The target is the bleomycin resistance protein from Pseudomonadota.

Target sequence: MEWNKLVPELVVADYRASRRFYTEVLGFTLFFERTEDRFGYFDLDGAQIMLIEQPGGDLYGLRPDTEKGRGLHLQIEVERIAPQLQALQRAGVALAAPVTEAWYRADDIEHGQREFFVSDPDGYLLRFFEYIGERFLPV

Starting binder sequence: QELEVNAYKNKEGGLDVFVLVEEYTKEERKKAREIRKEIQKLLDENGLDIKLIVFVARKKQLEQYLKEQ

Backbone model:
Amino acid sequence: MEWNKLVPELVVADYRASRRFYTEVLGFTLFFERTEDRFGYFDLDGAQIMLIEQPGGDLYGLRPDTEKGRGLHLQIEVERIAPQLQALQRAGVALAAPVTEAWYRADDIEHGQREFFVSDPDGYLLRFFEYIGERFLPV
Amino acid sequence: QELEVNAYKNKEGGLDVFVLVEEYTKEERKKAREIRKEIQKLLDENGLDIKLIVFVARKKQLEQYLKEQ
């Protein structure tokens, strides 16, 4: 098992509920957990995250009632977004932003993404996308 | 190796050219940039005022593009 050099850790209100959402709806795989700590480590095709329920105290100086993820979203590449969209629809989870095709410039090339946004149970904003190619800008 | 290149007339009357790749690499982009230059030269030499967009994409992305035409 190799860990990524950067792995977001999300403080959540209810670890078991969040674990179900990330695994059963979003399609993450549970790598391991420490249920005594209400903690889990998750993977989706190399995108890794940790979930931890604050055990009733001041963990890392964060409080459970603080607005979570302020100014941050997680952008996660998947091979295809359709299975996630279908699972979200079956689960009755509304998207935070609908599926769109977006083109993002890097120098003389635009990188295309078919993407959507969804909030997890705690309000953490996630942006899932599949890569749809590159195109050159006019010179 | 030889790149597969497909060209399509888009809804705005422009030309969409797909340079198909298996991986998105610097070498593949370089080849696609050269193809773009050649096509633009041909359009200019023939007096064709056509908007050219050159894509570098895998086959599945082209298939999705064609479904949306």

All structures here were predicted, and every binding outcome was computed from them rather than measured.

## Trial 1: Positions 29 and 55

R29->K/F55->R reduced predicted binding, leaving the starting design as the incumbent. In that design, binder R29 in helix 1 lay against target I109 and formed a salt bridge with E134, while binder F55 in strand 3 rested on target W103 and R135. The variant could not be placed reliably on the target, so its contacts offered no explanation.

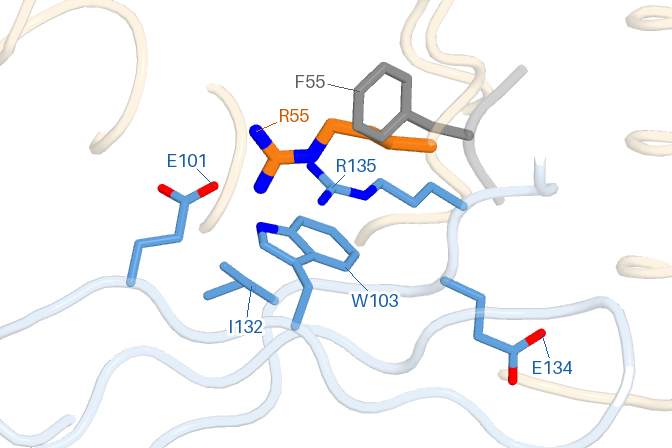
F55->R near target W103 and R135, with the old side chain in gray, the new one in orange and target residues in blue. These views use one predicted model apiece and draw its polar contacts as dashes; the text counts only contacts that most of the models share.

## Trial 2: Positions 55 and 60

With F55->Y/K60->R, the modelled interaction got stronger, and this variant became the incumbent. Binder Y55 kept the ring's contacts with target W103 and R135. In helix 2, binder K60 had hydrogen-bonded to the backbone of target E79; R60 formed a salt bridge with that residue and leaned on target R80, despite their like charges. Binder R29 also gained contact with target F136. The salt bridge may explain the gain, though neither mutation was tested alone.

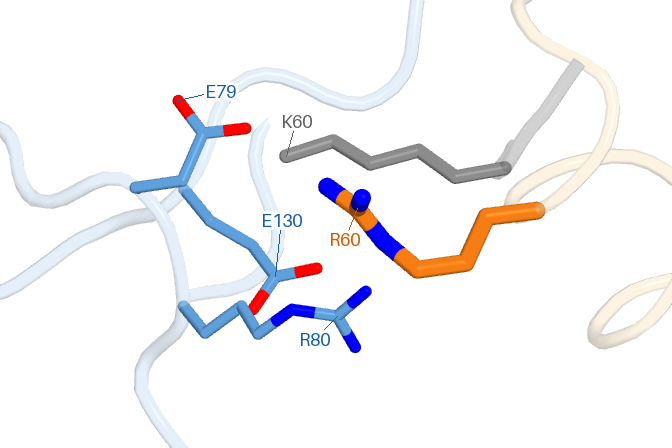
K60->R beside target E79, R80 and E130.

## Trial 3: Positions 36 and 54

R36->W/V54->D scored far below the incumbent. Binder R36 in helix 1 had covered target F136 and hydrogen-bonded to the L137 backbone, whereas tryptophan only grazed target V139. In strand 3, binder D54 retained valine's packing and backbone hydrogen bond with target F136, but put a charge against a nonpolar ring, probably at a cost. Binder R29 and A32 also lost their contacts with that ring.

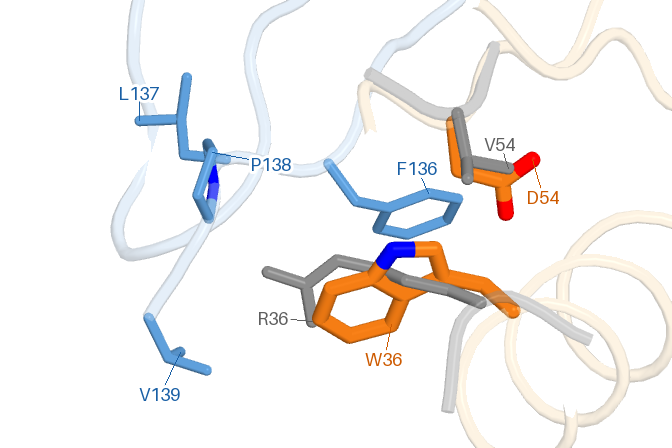
R36->W/V54->D with target F136, L137, P138 and V139.

## Trial 4: Positions 51 and 55

Predicted affinity was lower for K51->E/Y55->R. Binder K51, in a loop, had rested on target P138, which glutamate hardly reached. Binder R55 still lay against target W103 and R135, but brought a positive charge next to another. Either change could account for the decline.

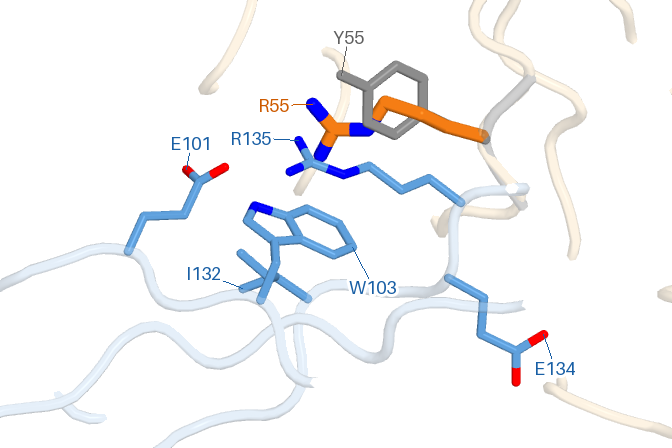
Y55->R alongside target W103, E134 and R135.

## Trial 5: Positions 55 and 61

Y55->F/Q61->H left predicted binding essentially unchanged and was not kept. Phenylalanine preserved the contacts with target W103 and R135, suggesting that the tyrosine hydroxyl mattered little. In helix 2, binder H61 stayed against target I132 but traded glutamine's hydrogen bond to target R114 for bonds to E130 and the Y131 backbone. That may have been an even exchange, although the two mutations could also have offset each other.

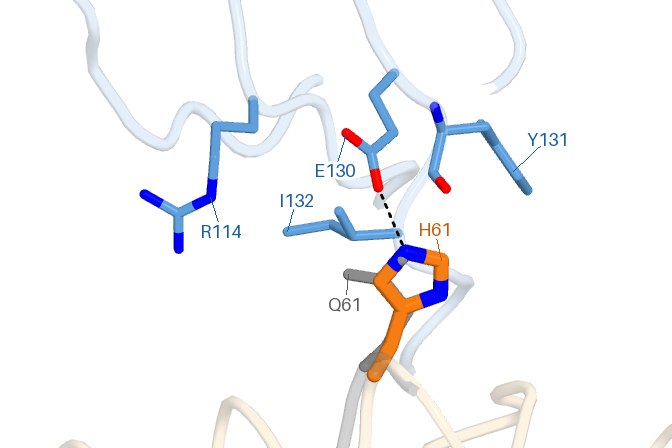
Q61->H among target R114, E130, Y131 and I132.

## Trial 6: Positions 29 and 55

The modelled interaction became much weaker with R29->Y/Y55->R. No dependable binding arrangement emerged, so the cause could only be inferred from the incumbent. Tyrosine could not reproduce binder R29's salt bridge to target E134, and the second mutation removed the aromatic partner of target W103 and R135.

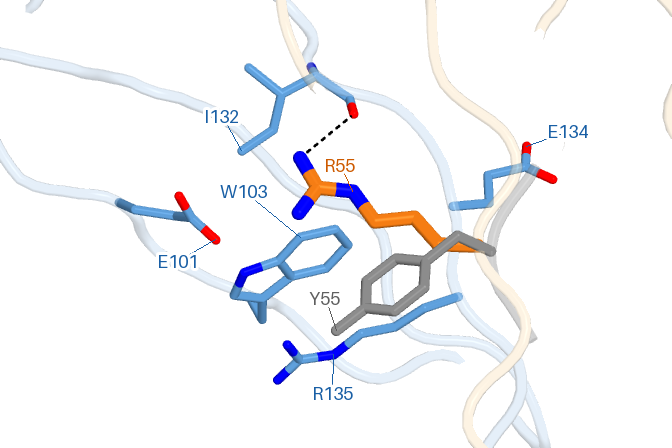
Y55->R shown with target W103, I132 and R135.

## Trial 7: Position 24

Y24->W, in a binder loop, lowered predicted affinity. Tyrosine had sat against target Y131 and G133; tryptophan kept both contacts and reached E134 as well. However, binder R29 lost its packing against target I109 and F136. The larger ring may have displaced this arginine, costing more than the extra contact supplied.

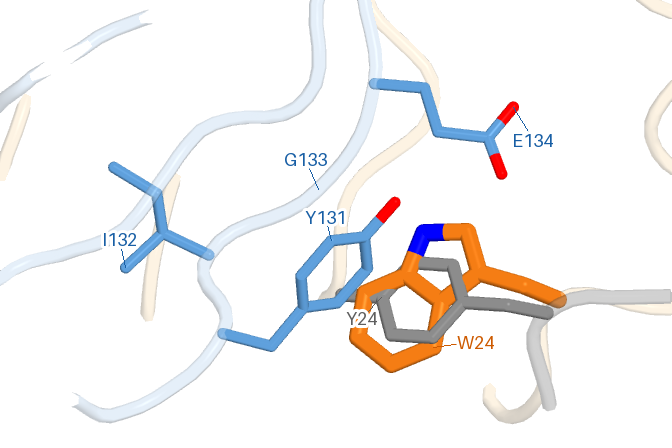
Y24->W next to target Y131, G133 and E134.

## Trial 8: Position 55

On its own, Y55->K reduced predicted binding. Where the ring had rested on target W103 and R135, lysine only brushed E134 and R135. A new salt bridge between binder R36 and target D108 did not compensate. This site appeared to prefer a broad, flat face to a flexible, charged chain.

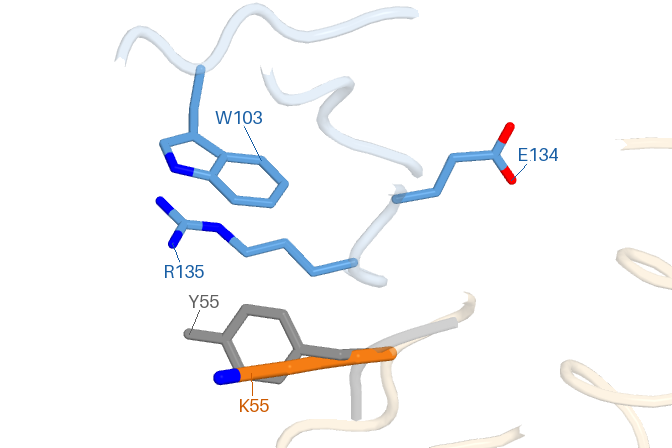
Y55->K with target W103, E134 and R135.

## Trial 9: Positions 29 and 60

R29->V/R60->W scored below the incumbent. The short binder V29 gave up the salt bridge to target E134 and scarcely reached I109 or F136. Binder W60 lay against target R80 and E130 but lost the salt bridge to E79, and binder A32 came away from target F136. Removing charge pairs was a plausible cause, with each mutation's share unresolved.

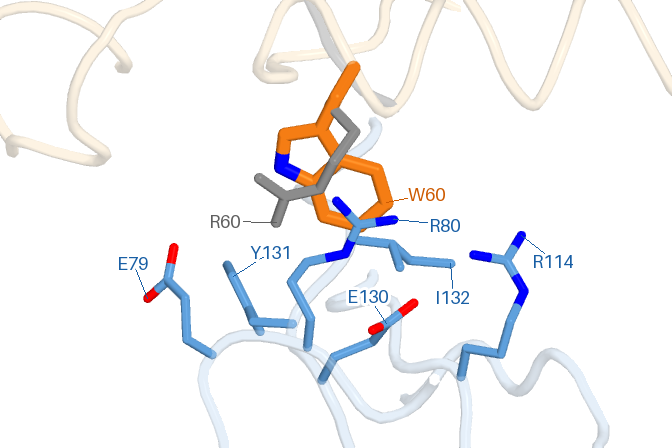
R60->W near target E79, R80 and E130.

## Trial 10: Position 36

R36->F improved predicted binding and was carried forward. Arginine had contacted target F136 and hydrogen-bonded to the L137 backbone; phenylalanine instead spread across F136, L137 and P138. Matching this nonpolar stretch with a nonpolar ring apparently outweighed the lost bond. Elsewhere, binder Q61 gained a hydrogen bond to target E130, binder R60's charge was no longer close to that of target R80, and binder V54 stopped packing against target F136.

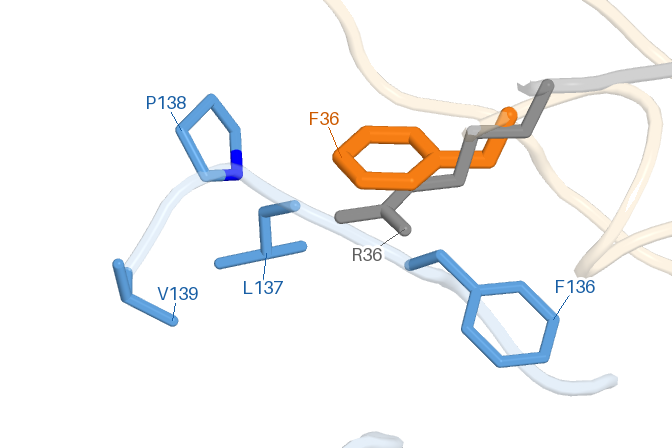
R36->F beside target F136, L137 and P138.

## Trial 11: Position 36

After F36->Y, the modelled interaction was weaker. Tyrosine held on to target F136 but lost L137 and P138, while binder V54 regained its packing against F136. The only chemical addition was a hydroxyl, which may have been too polar or too bulky to let the ring settle as before.

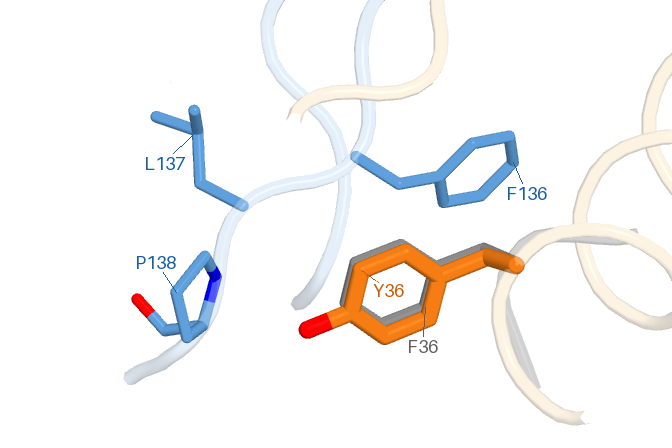
F36->Y with target F136, L137 and P138.

## Trial 12: Positions 36 and 55

Predicted affinity was far lower with F36->R/Y55->R. Binder R36 recovered its hydrogen bond to the target L137 backbone at the expense of phenylalanine's wider packing. Binder R55 remained against target W103 and R135, while binder Q61 lost its hydrogen bonds to target R114 and E130. Undoing the gain from trial 10 probably compounded the cost of a charge at position 55.

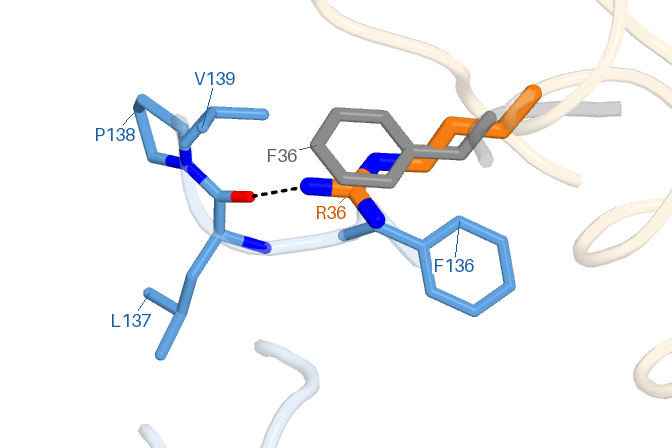
F36->R alongside target F136, L137, P138 and V139.

## Trial 13: Position 36

F36->T greatly reduced predicted binding. The small, polar threonine made only glancing contact with target F136 and no longer covered L137 or P138. New contacts from binder Y24 to target E134 and from binder V56 to target F136 did not make up the difference, suggesting that this site needed a substantial nonpolar surface.

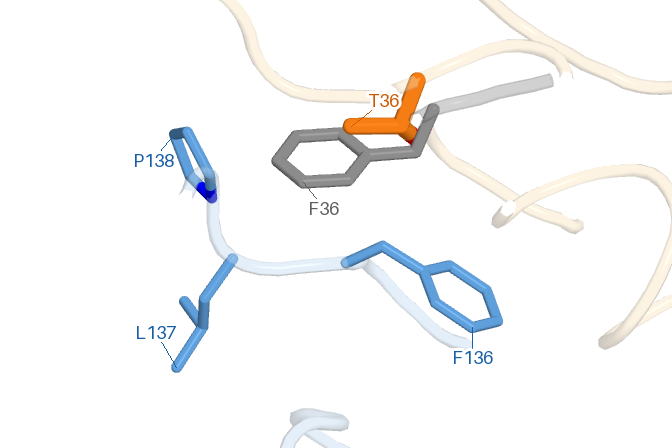
F36->T near target F136, L137 and P138.

## Trial 14: Positions 24 and 60

Y24->R/R60->E scored far below the incumbent. The variant's placement was too uncertain for its contacts to be read. In the incumbent, binder Y24 lay on target Y131 and G133, and binder R60 formed salt bridges with target E79 and E130. Glutamate would probably be repelled by those acids, and losing the ring may have added to the damage.

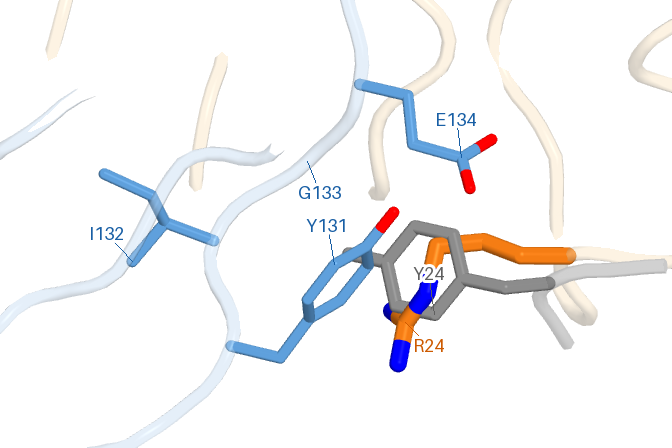
Y24->R beside target Y131, G133 and E134.

## Trial 15: Positions 28 and 61

E28->D/Q61->E gave higher predicted affinity, and both mutations entered the incumbent. Binder position 28, in helix 1, had no consistent contact with the target before or after. Binder E61 stayed against target I132 and replaced the hydrogen bond to R114 with a salt bridge, though it also sat near the like-charged E130. Binder R60's charge again approached target R80, and binder R29 lost contact with target F136. The new salt bridge was the likelier source of the gain, but no variant isolated it.

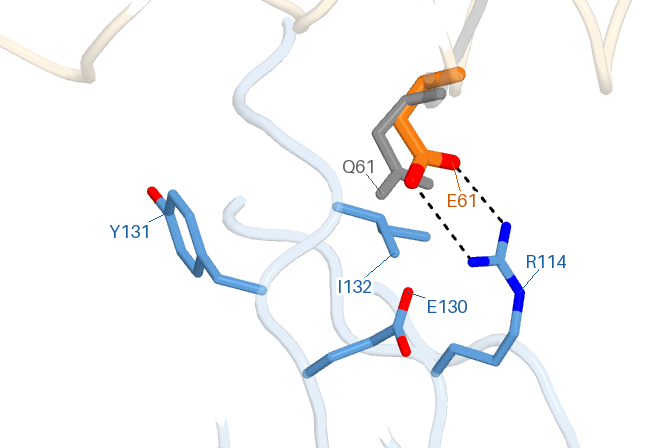
Q61->E among target R114, E130 and I132.

## Trial 16: Position 55

Y55->N weakened the modelled interaction. Asparagine lost the ring's contact with target W103 and only skimmed E134 and R135, although binder R29 regained target F136. Because asparagine is neutral, the result suggested that lost packing mattered here even without an added charge.

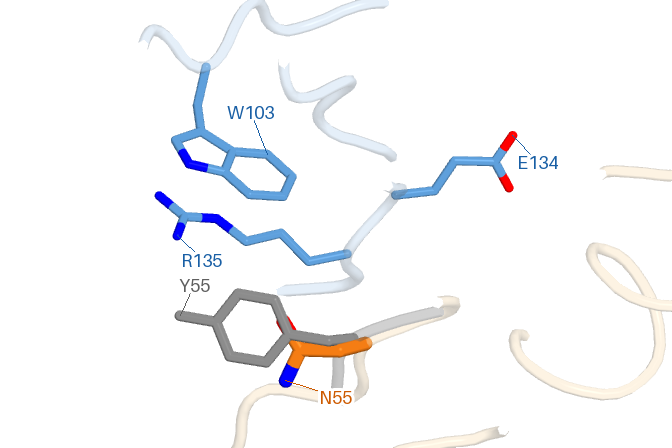
Y55->N next to target W103, E134 and R135.

## Trial 17: Positions 55 and 56

Predicted binding was sharply reduced by Y55->D/V56->N. The variant had no trustworthy bound structure to explain the drop. In the incumbent, binder Y55 met target W103 and R135, while binder V56 shared a backbone hydrogen bond with target E134. Aspartate and asparagine generally favor strands less than the residues they replaced, so the pair may have disturbed strand 3 as well as removing the ring.

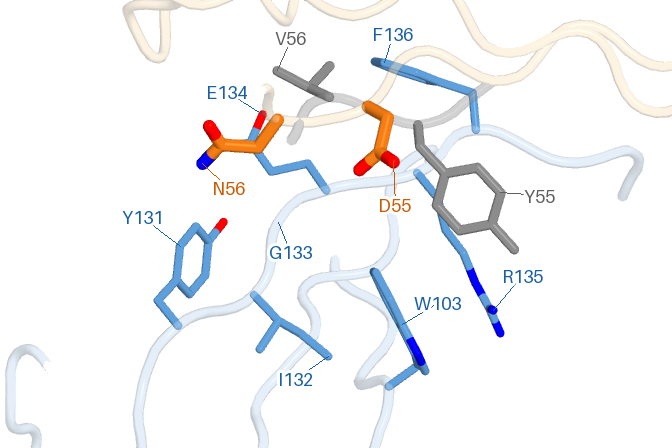
Y55->D/V56->N laid onto the earlier design's pose, with target W103, E134, R135 and F136.

## The final design

The best design came from trial 15 and carried E28->D/R36->F/F55->Y/K60->R/Q61->E. Its predicted affinity was far higher than that of the start, and its interface was modelled with confidence.

Final binder sequence: QELEVNAYKNKEGGLDVFVLVEEYTKEDRKKAREIFKEIQKLLDENGLDIKLIVYVARKRELEQYLKEQ

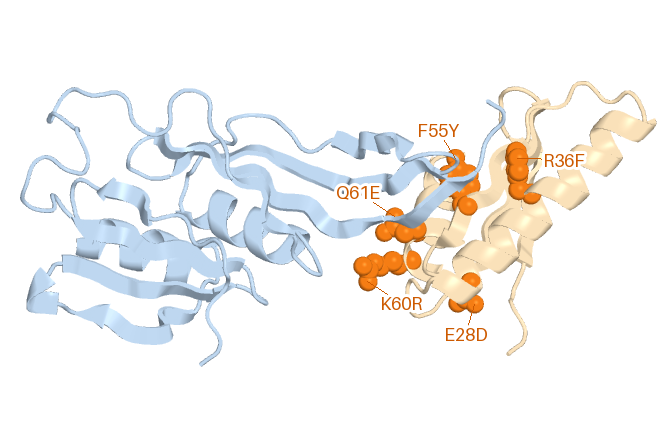
The final complex, with the target in pale blue, the binder in pale orange and side chains that differ from the start as orange spheres.

## What the predictions favor

The predictions favored a binder whose strand 3 paired with the target backbone, V54 with target F136 and V56 with target E134, supported by well-fitted aromatic rings. The clearest preference was for phenylalanine at binder position 36, covering target F136, L137 and P138; tyrosine, arginine and especially threonine scored below it. Binder position 55 suited tyrosine, and probably phenylalanine, against target W103 and R135. At binder position 24, tyrosine was preferred to tryptophan over target Y131 and G133.

Complementary charges surrounded this core: binder R29 with target E134, binder R33 with target D108, binder R58 and R60 with target E79, and binder E61 with target R114. The evidence here was less direct, since positions 29, 60 and 61 changed only in paired mutations, and 33 and 58 were never varied.

Charged or small polar residues at binder positions 36 and 55 are expected to hurt. Paired mutations also argued against replacing binder R29, reversing the charge at position 60, or putting polar residues at 54 and 56.